Engineer: The target is a CYTH domain-containing protein from Archaea: MDRERNKIIIFIKLKYLIISMNIEVELRTFLTKEKYAELLEFFNRNGSFMSTEKQETHYLNTSEDLRIQKNDFFAKIWMKKGKLHDEAREEIEVHFQKEDFAKIENICTTIGLTPKIKWYRTRITFAWEGISVMIDDTKGYGYILELEKMSTEEKKEQDLSLLKKKLQQLQIPLSTKEEFEQKFKDYEQKWEIQTK

The starting design is a 90-residue minibinder: MSEREGFRRLLDEIRNRPADSPEWENVALIPIPDLDALVDVRAANNGDPWVYVLVSRPGRPIRHRPVPFRLDMTAEELARNILEAVRRLL

Predicted complex (target, then binder):
Amino acid sequence: MDRERNKIIIFIKLKYLIISMNIEVELRTFLTKEKYAELLEFFNRNGSFMSTEKQETHYLNTSEDLRIQKNDFFAKIWMKKGKLHDEAREEIEVHFQKEDFAKIENICTTIGLTPKIKWYRTRITFAWEGISVMIDDTKGYGYILELEKMSTEEKKEQDLSLLKKKLQQLQIPLSTKEEFEQKFKDYEQKWEIQTK
Amino acid sequence: MSEREGFRRLLDEIRNRPADSPEWENVALIPIPDLDALVDVRAANNGDPWVYVLVSRPGRPIRHRPVPFRLDMTAEELARNILEAVRRLL
Repeated sequence: MDRERNKIIIFIKLKYLIISMNIEVELRTFLTKEKYAELLEFFNRNGSFMSTEKQETHYLNTSEDLRIQKNDFFAKIWMKKGKLHDEAREEIEVHFQKEDFAKIENICTTIGLTPKIKWYRTRITFAWEGISVMIDDTKGYGYILELEKMSTEEKKEQDLSLLKKKLQQLQIPLSTKEEFEQKFKDYEQKWEIQTK
Repeated sequence: MSEREGFRRLLDEIRNRPADSPEWENVALIPIPDLDALVDVRAANNGDPWVYVLVSRPGRPIRHRPVPFRLDMTAEELARNILEAVRRLL
């Protein structure tokens, strides 16, 4: 742990960050298993692979919105404060080494904080035609495609329309909010059986 | 040190990581004082062609994102990819 560090500190000019009023536009939709496999082949040929990340998240059985997670880079515990319908909720977050996740989990279970839901997600990220593509396999829940693009308030409708056209090019219908809500309710009741 | 030289040094640091370096270690910091933000650039040499950025701001969750990386990329390409990832996280 005492490795000598030659930290590189890079100072950038703010103009390289077009920061004020930048927003992300995104679309999310479910995929069939067959389409998931098809898109992986498509993006391996036509996109640029960026990463694979595995993520395990526990929503703890408390009235507070308390969660623990591990991914390939770190583990964390975090809680959202404030009221459910607040526009911006304060978050309290502590990061750990990913190897310490089992200890975090053990502390929680020892004091009676057990998972009400666990999520097991593999996310594969590609860059494609100027957009970010995330292809998720969430065990027992489903396959999800997410398209993202950086935008501005002035261009957000144009860029959202662009994402919809990309989705049409891939021949994938857009899932409704109601479809996402129903899938979540189903998963909440069955996740232990479906993720074994 | 200039911005350009900083990214050149960063590229060299990533390229020269020991072959058995599976952990994601900080290899650079990019302070953004005007936004009260700090960017933590992480790299590993674990067979994956990844570099990661984490962005922290006081009182907010740390956000992270992969950065496209190739051993043969230029420092200018690396800088562009890192700054794009940072924009998405701010």

How does it sit on the target?

Analyst: It has no reliably predicted placement. All structures and binding outcomes here are computed, not measured.

Engineer: Where does R42Y, in the binder's second strand, stand relative to the start?

Analyst: R42 has no assignable contacts, and the mutant is predicted to be far ahead. It takes a defined pose with Y42 against target F73 and F74, which probably suit an aromatic ring better than a charge. This becomes the working design.

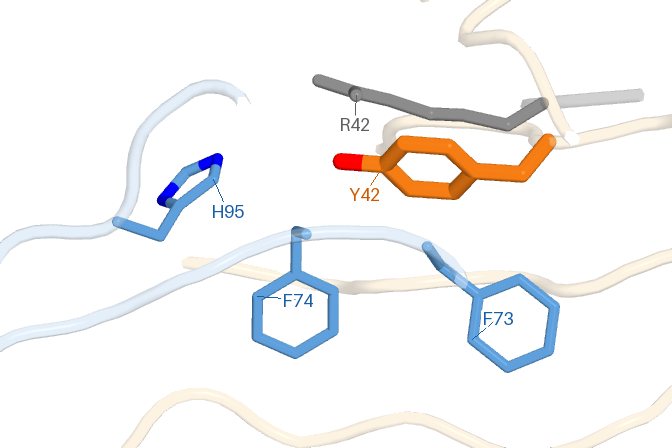
R42Y is shown with the old side chain gray, the new one orange, and target F73, F74 and H95 blue. These views use one predicted model apiece and draw its polar contacts as dashes; the description keeps to bonds found in a majority of the models.

Engineer: True or false: L83M, in the second helix, would outperform the working design.

Analyst: L83 rests on target I12. False, it is predicted to underperform. Methionine reaches both I12 and Y16 of the target, but its flexibility may cost more than that reach earns. L83 stays.

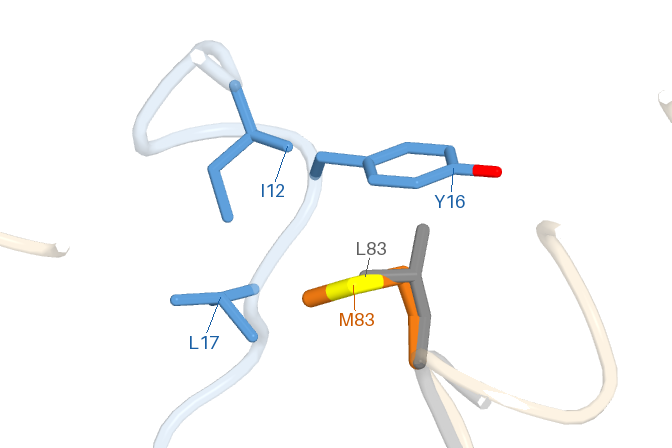
L83M is shown beside target I12, Y16 and L17.

Engineer: Before I order N26I with L29E, both in the first strand, do they hurt binding?

Analyst: Both original residues touch target K7, and L29 forms backbone hydrogen bonds with target I8 and I10. Yes, predicted binding suffers badly. No dependable pose remains, perhaps because the strand pairing is disturbed, though this mutant alone cannot apportion blame.

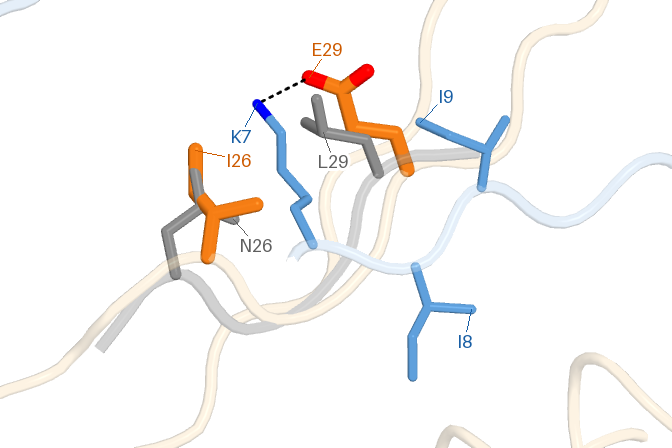
N26I and L29E are shown near target K7, I8 and I9.

Engineer: Explain what N26R with I62P does to binding.

Analyst: N26 touches target K7, while I62, in a loop, contacts target E93 and H95 and hydrogen-bonds to E93 through its backbone. The pair greatly impairs modelled binding and leaves the placement uncertain. Proline lacks a backbone amide hydrogen, and arginine could repel K7, so either might contribute.

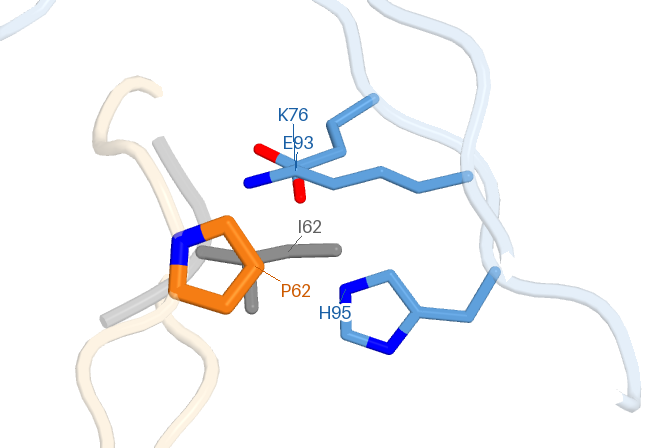
I62P is shown with target K76, E93 and H95.

Engineer: Should N26L with A28G go into affinity maturation?

Analyst: These first-strand positions lie against target K7 and I8, respectively. No, the pair seems to undermine predicted binding severely, with no clear pose. Glycine may loosen the strand, or the polar asparagine may matter.

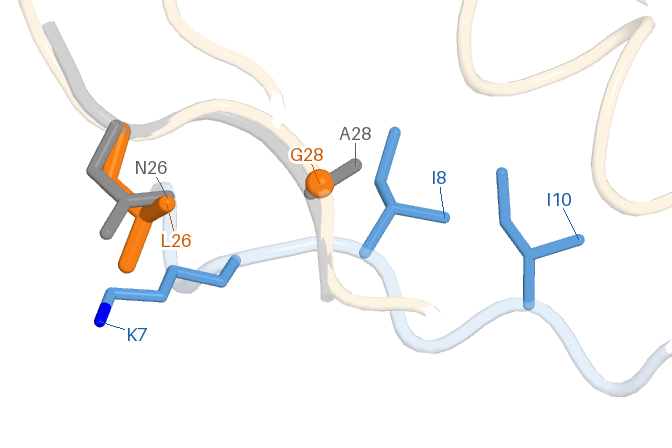
The N26L, A28G mutant is laid onto the earlier design's pose beside target K7, I8 and I10.

Engineer: Predict the effect of P31Y on complex formation.

Analyst: P31, further along that strand, sits against target I9. Complex formation is predicted to be strongly disfavoured. There is no trustworthy pose to inspect, but tyrosine may be too bulky, or proline's backbone restraint may be needed.

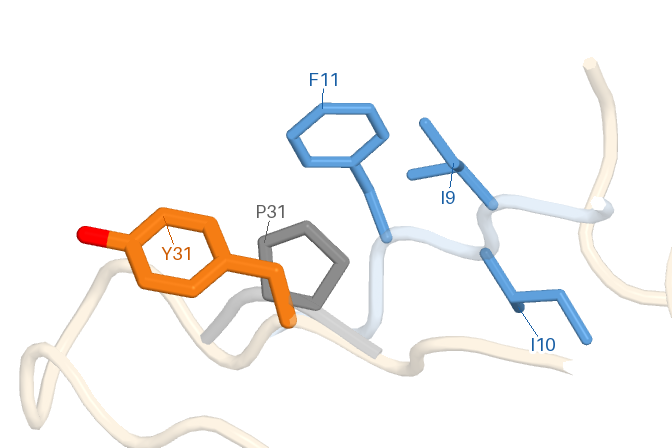
P31Y is shown alongside target I9, I10 and F11.

Engineer: Where does I30V stand against the working design?

Analyst: I30, also in the first strand, meets target I10 and I12. The two designs are about level in predicted binding. Valine keeps both contacts, suggesting that a smaller branched side chain suffices. Binder P31 and P33 gain contacts with target F11, and P31 a backbone hydrogen bond with I12, without evident benefit. I30 stays.

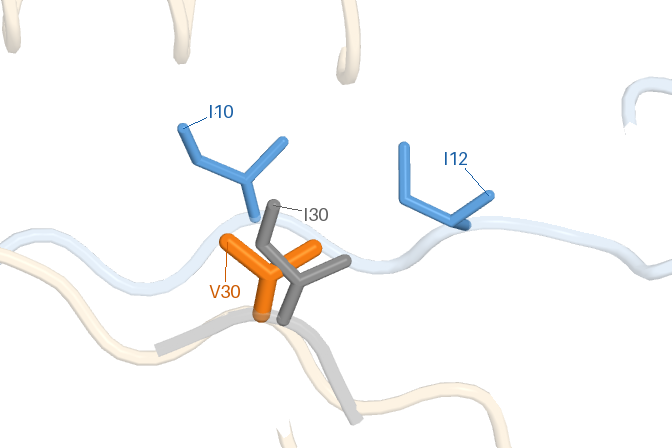
I30V is shown with target I10 and I12.

Engineer: True or false: I30Y would outperform the working design.

Analyst: This replaces the same isoleucine against target I10 and I12. False, it is expected to underperform by a wide margin, with no settled placement. Since valine is tolerated, the site probably wants a compact aliphatic group and cannot fit the ring.

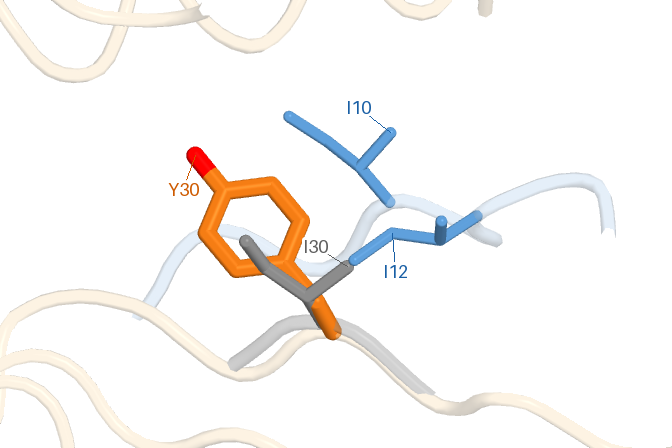
I30Y is shown with target I10 and I12.

Engineer: Does R9Y with L90W hurt binding?

Analyst: R9, in the first helix, grazes target I8, and the terminal L90 brushes target L17 and I19. Yes, computed binding suffers. Y9 and W90 only skim target I8 and I19, so the rings apparently bury little. Binder I32 loses target I12 while P31 gains contacts, leaving the cause unclear.

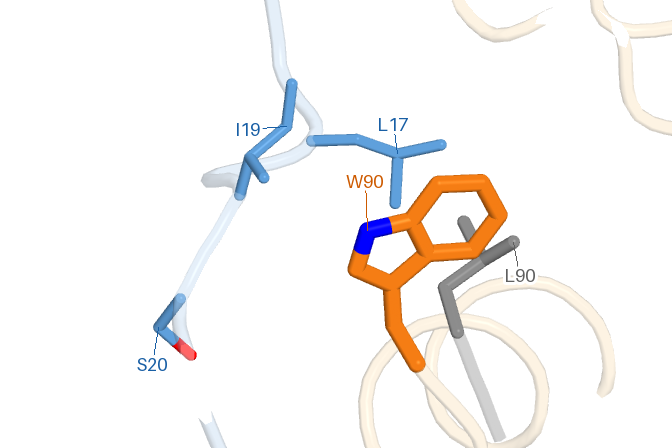
L90W is shown near target L17, I19 and S20.

Engineer: Explain what A28S does to binding.

Analyst: A28 rests on target I8 from the first strand. The substitution impairs predicted binding. Serine keeps that contact and adds a hydrogen bond to the I8 backbone, while several contacts shift elsewhere. The bond may not repay the cost of taking a hydroxyl out of water.

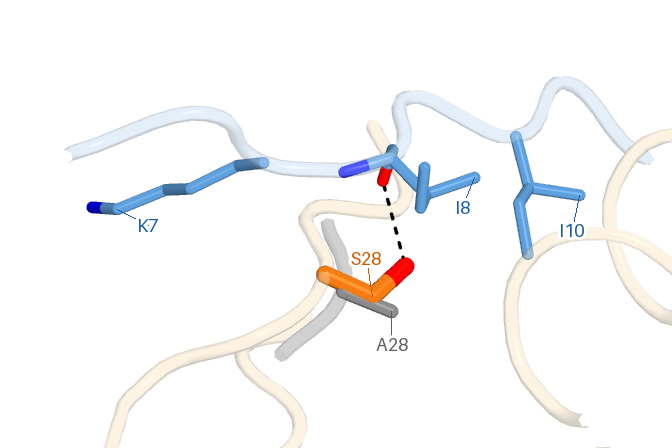
A28S is shown beside target K7, I8 and I10.

Engineer: Should F7Y with L90V go into affinity maturation?

Analyst: F7, in the first helix, leans on target I10, and L90 has only glancing contact with target L17 and I19. No, the pair is expected to weaken binding sharply, and its pose is unresolved. I suspect a hydroxyl forced into hydrophobic packing, but neither substitution is isolated.

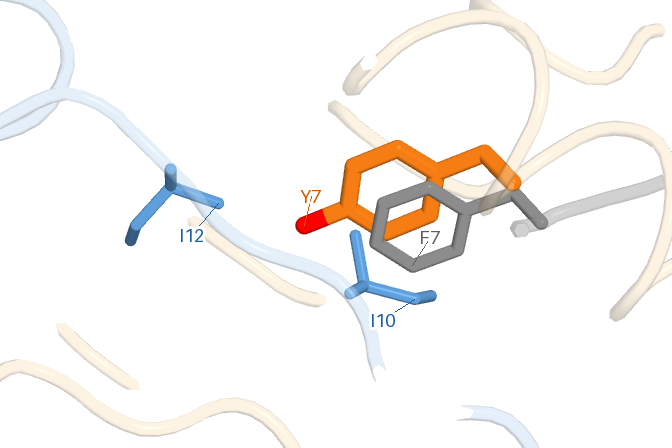
F7Y is shown next to target I10 and I12.

Engineer: Predict how L54E affects complex formation.

Analyst: L54, in the third strand, lies against target F74 and H95. Complex formation is predicted to be heavily disfavoured, with no credible pose. Burying a carboxylate against the aromatic patch is a likely penalty.

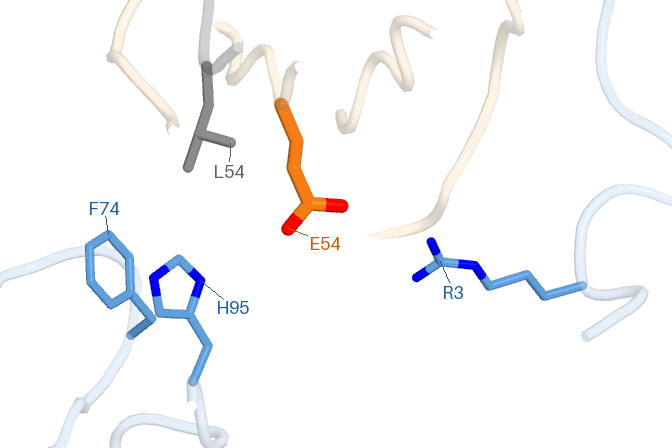
L54E is shown with target R3, F74 and H95.

Engineer: Where does L29E alone stand against the working design?

Analyst: L29 touches target K7 and pairs with the I8 and I10 backbone. The mutant is predicted to fall behind. E29 keeps the pairing, touches target I9 and forms a salt bridge with K7, but contacts with target I12, F74 and H95 are lost elsewhere, perhaps outweighing the bridge. The drop is milder than with N26I included, suggesting that N26I adds harm in that pair. The working design still carries only R42Y.

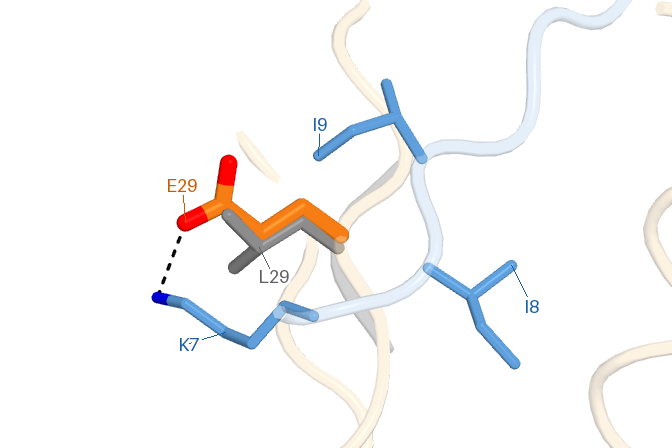
L29E is shown beside target K7, I8 and I9.

Engineer: True or false: Y52M would outperform the working design.

Analyst: Y52, in the third strand, hydrogen-bonds to target E53 and touches F73. True, it is predicted to do far better. M52 keeps the F73 contact, binder H64 now hydrogen-bonds to E53, and binder P66 meets target M50, though binder P49 leaves target F49. The slimmer methionine may let the neighbouring strand settle closer. Y52M joins the working design.

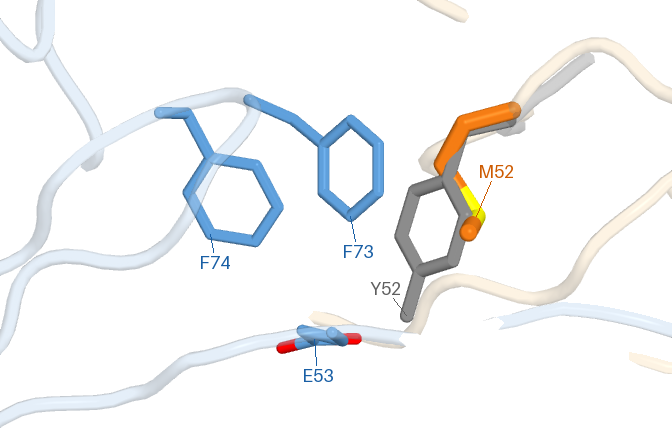
Y52M is shown with target E53, F73 and F74.

Engineer: Before I order D48R with W50A, do they hurt binding?

Analyst: D48, in a loop, has no consistent target partner, while W50, in the third strand, covers target M50, S51 and F73. No, they are predicted to help. R48 hydrogen-bonds to target N44 and lies against F49, while A50 makes only faint contact. Binder W24 gains target S51 and T52, and binder L54 reaches F73, although some contacts elsewhere disappear. Arginine's reach or the space freed by alanine could explain the gain, so neither gets sole credit. Both are kept.

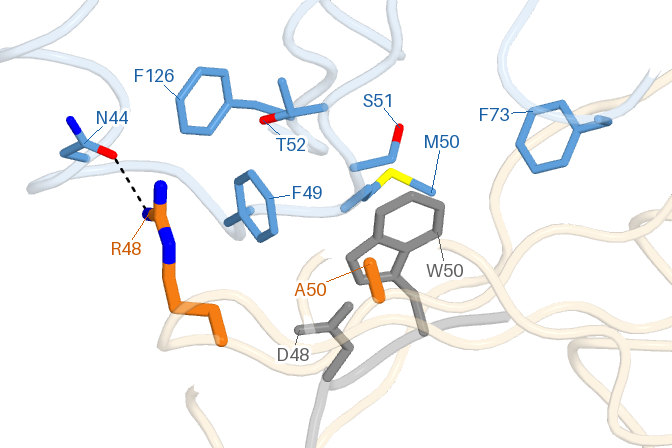
D48R and W50A are shown among target N44, F49, M50, S51, T52 and F73.

Engineer: Which design is best overall?

Analyst: The one carrying R42Y, D48R, W50A and Y52M, which has a confidently modelled interface and is predicted to bind far better than the start: MSEREGFRRLLDEIRNRPADSPEWENVALIPIPDLDALVDVYAANNGRPAVMVLVSRPGRPIRHRPVPFRLDMTAEELARNILEAVRRLL

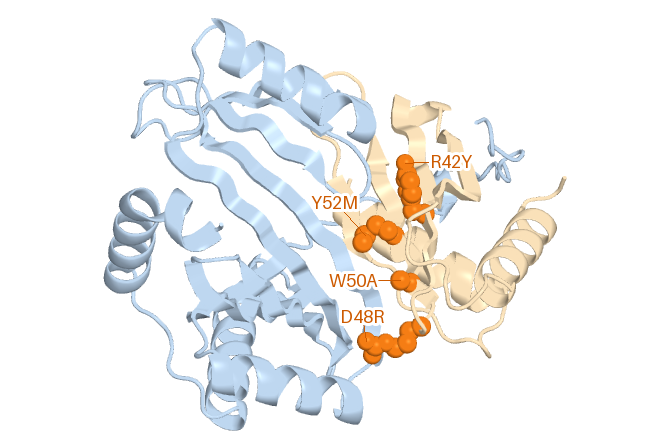
The whole final complex is shown with the target pale blue, the binder pale orange, and side chains that differ from the start as orange spheres.

Engineer: What does this target want from a binder?

Analyst: The predictions favor covering two hydrophobic regions. One is the target loop from I8 to I12, which pairs with the backbone of binder V27 and L29. Around it, they favor alanine at 28, leucine at 29, isoleucine or valine at 30, proline at 31 and leucine at 83. The other is target F73 and F74, best served among these variants by tyrosine at 42, methionine at 52 and leucine at 54.

Nearby, they favor arginine at 48 together with alanine at 50. Binder F7, N26 and I62 look worth keeping, though that evidence comes only from double mutants. The model also has salt bridges from binder D40 to target K7, and from binder R65 and R88 to target E24 and E148, which no substitution probes directly.

The predictions argue against acidic or polar groups at the hydrophobic contacts and against bulky rings at 30 and 31. An added hydrogen bond or salt bridge does not by itself improve predicted binding.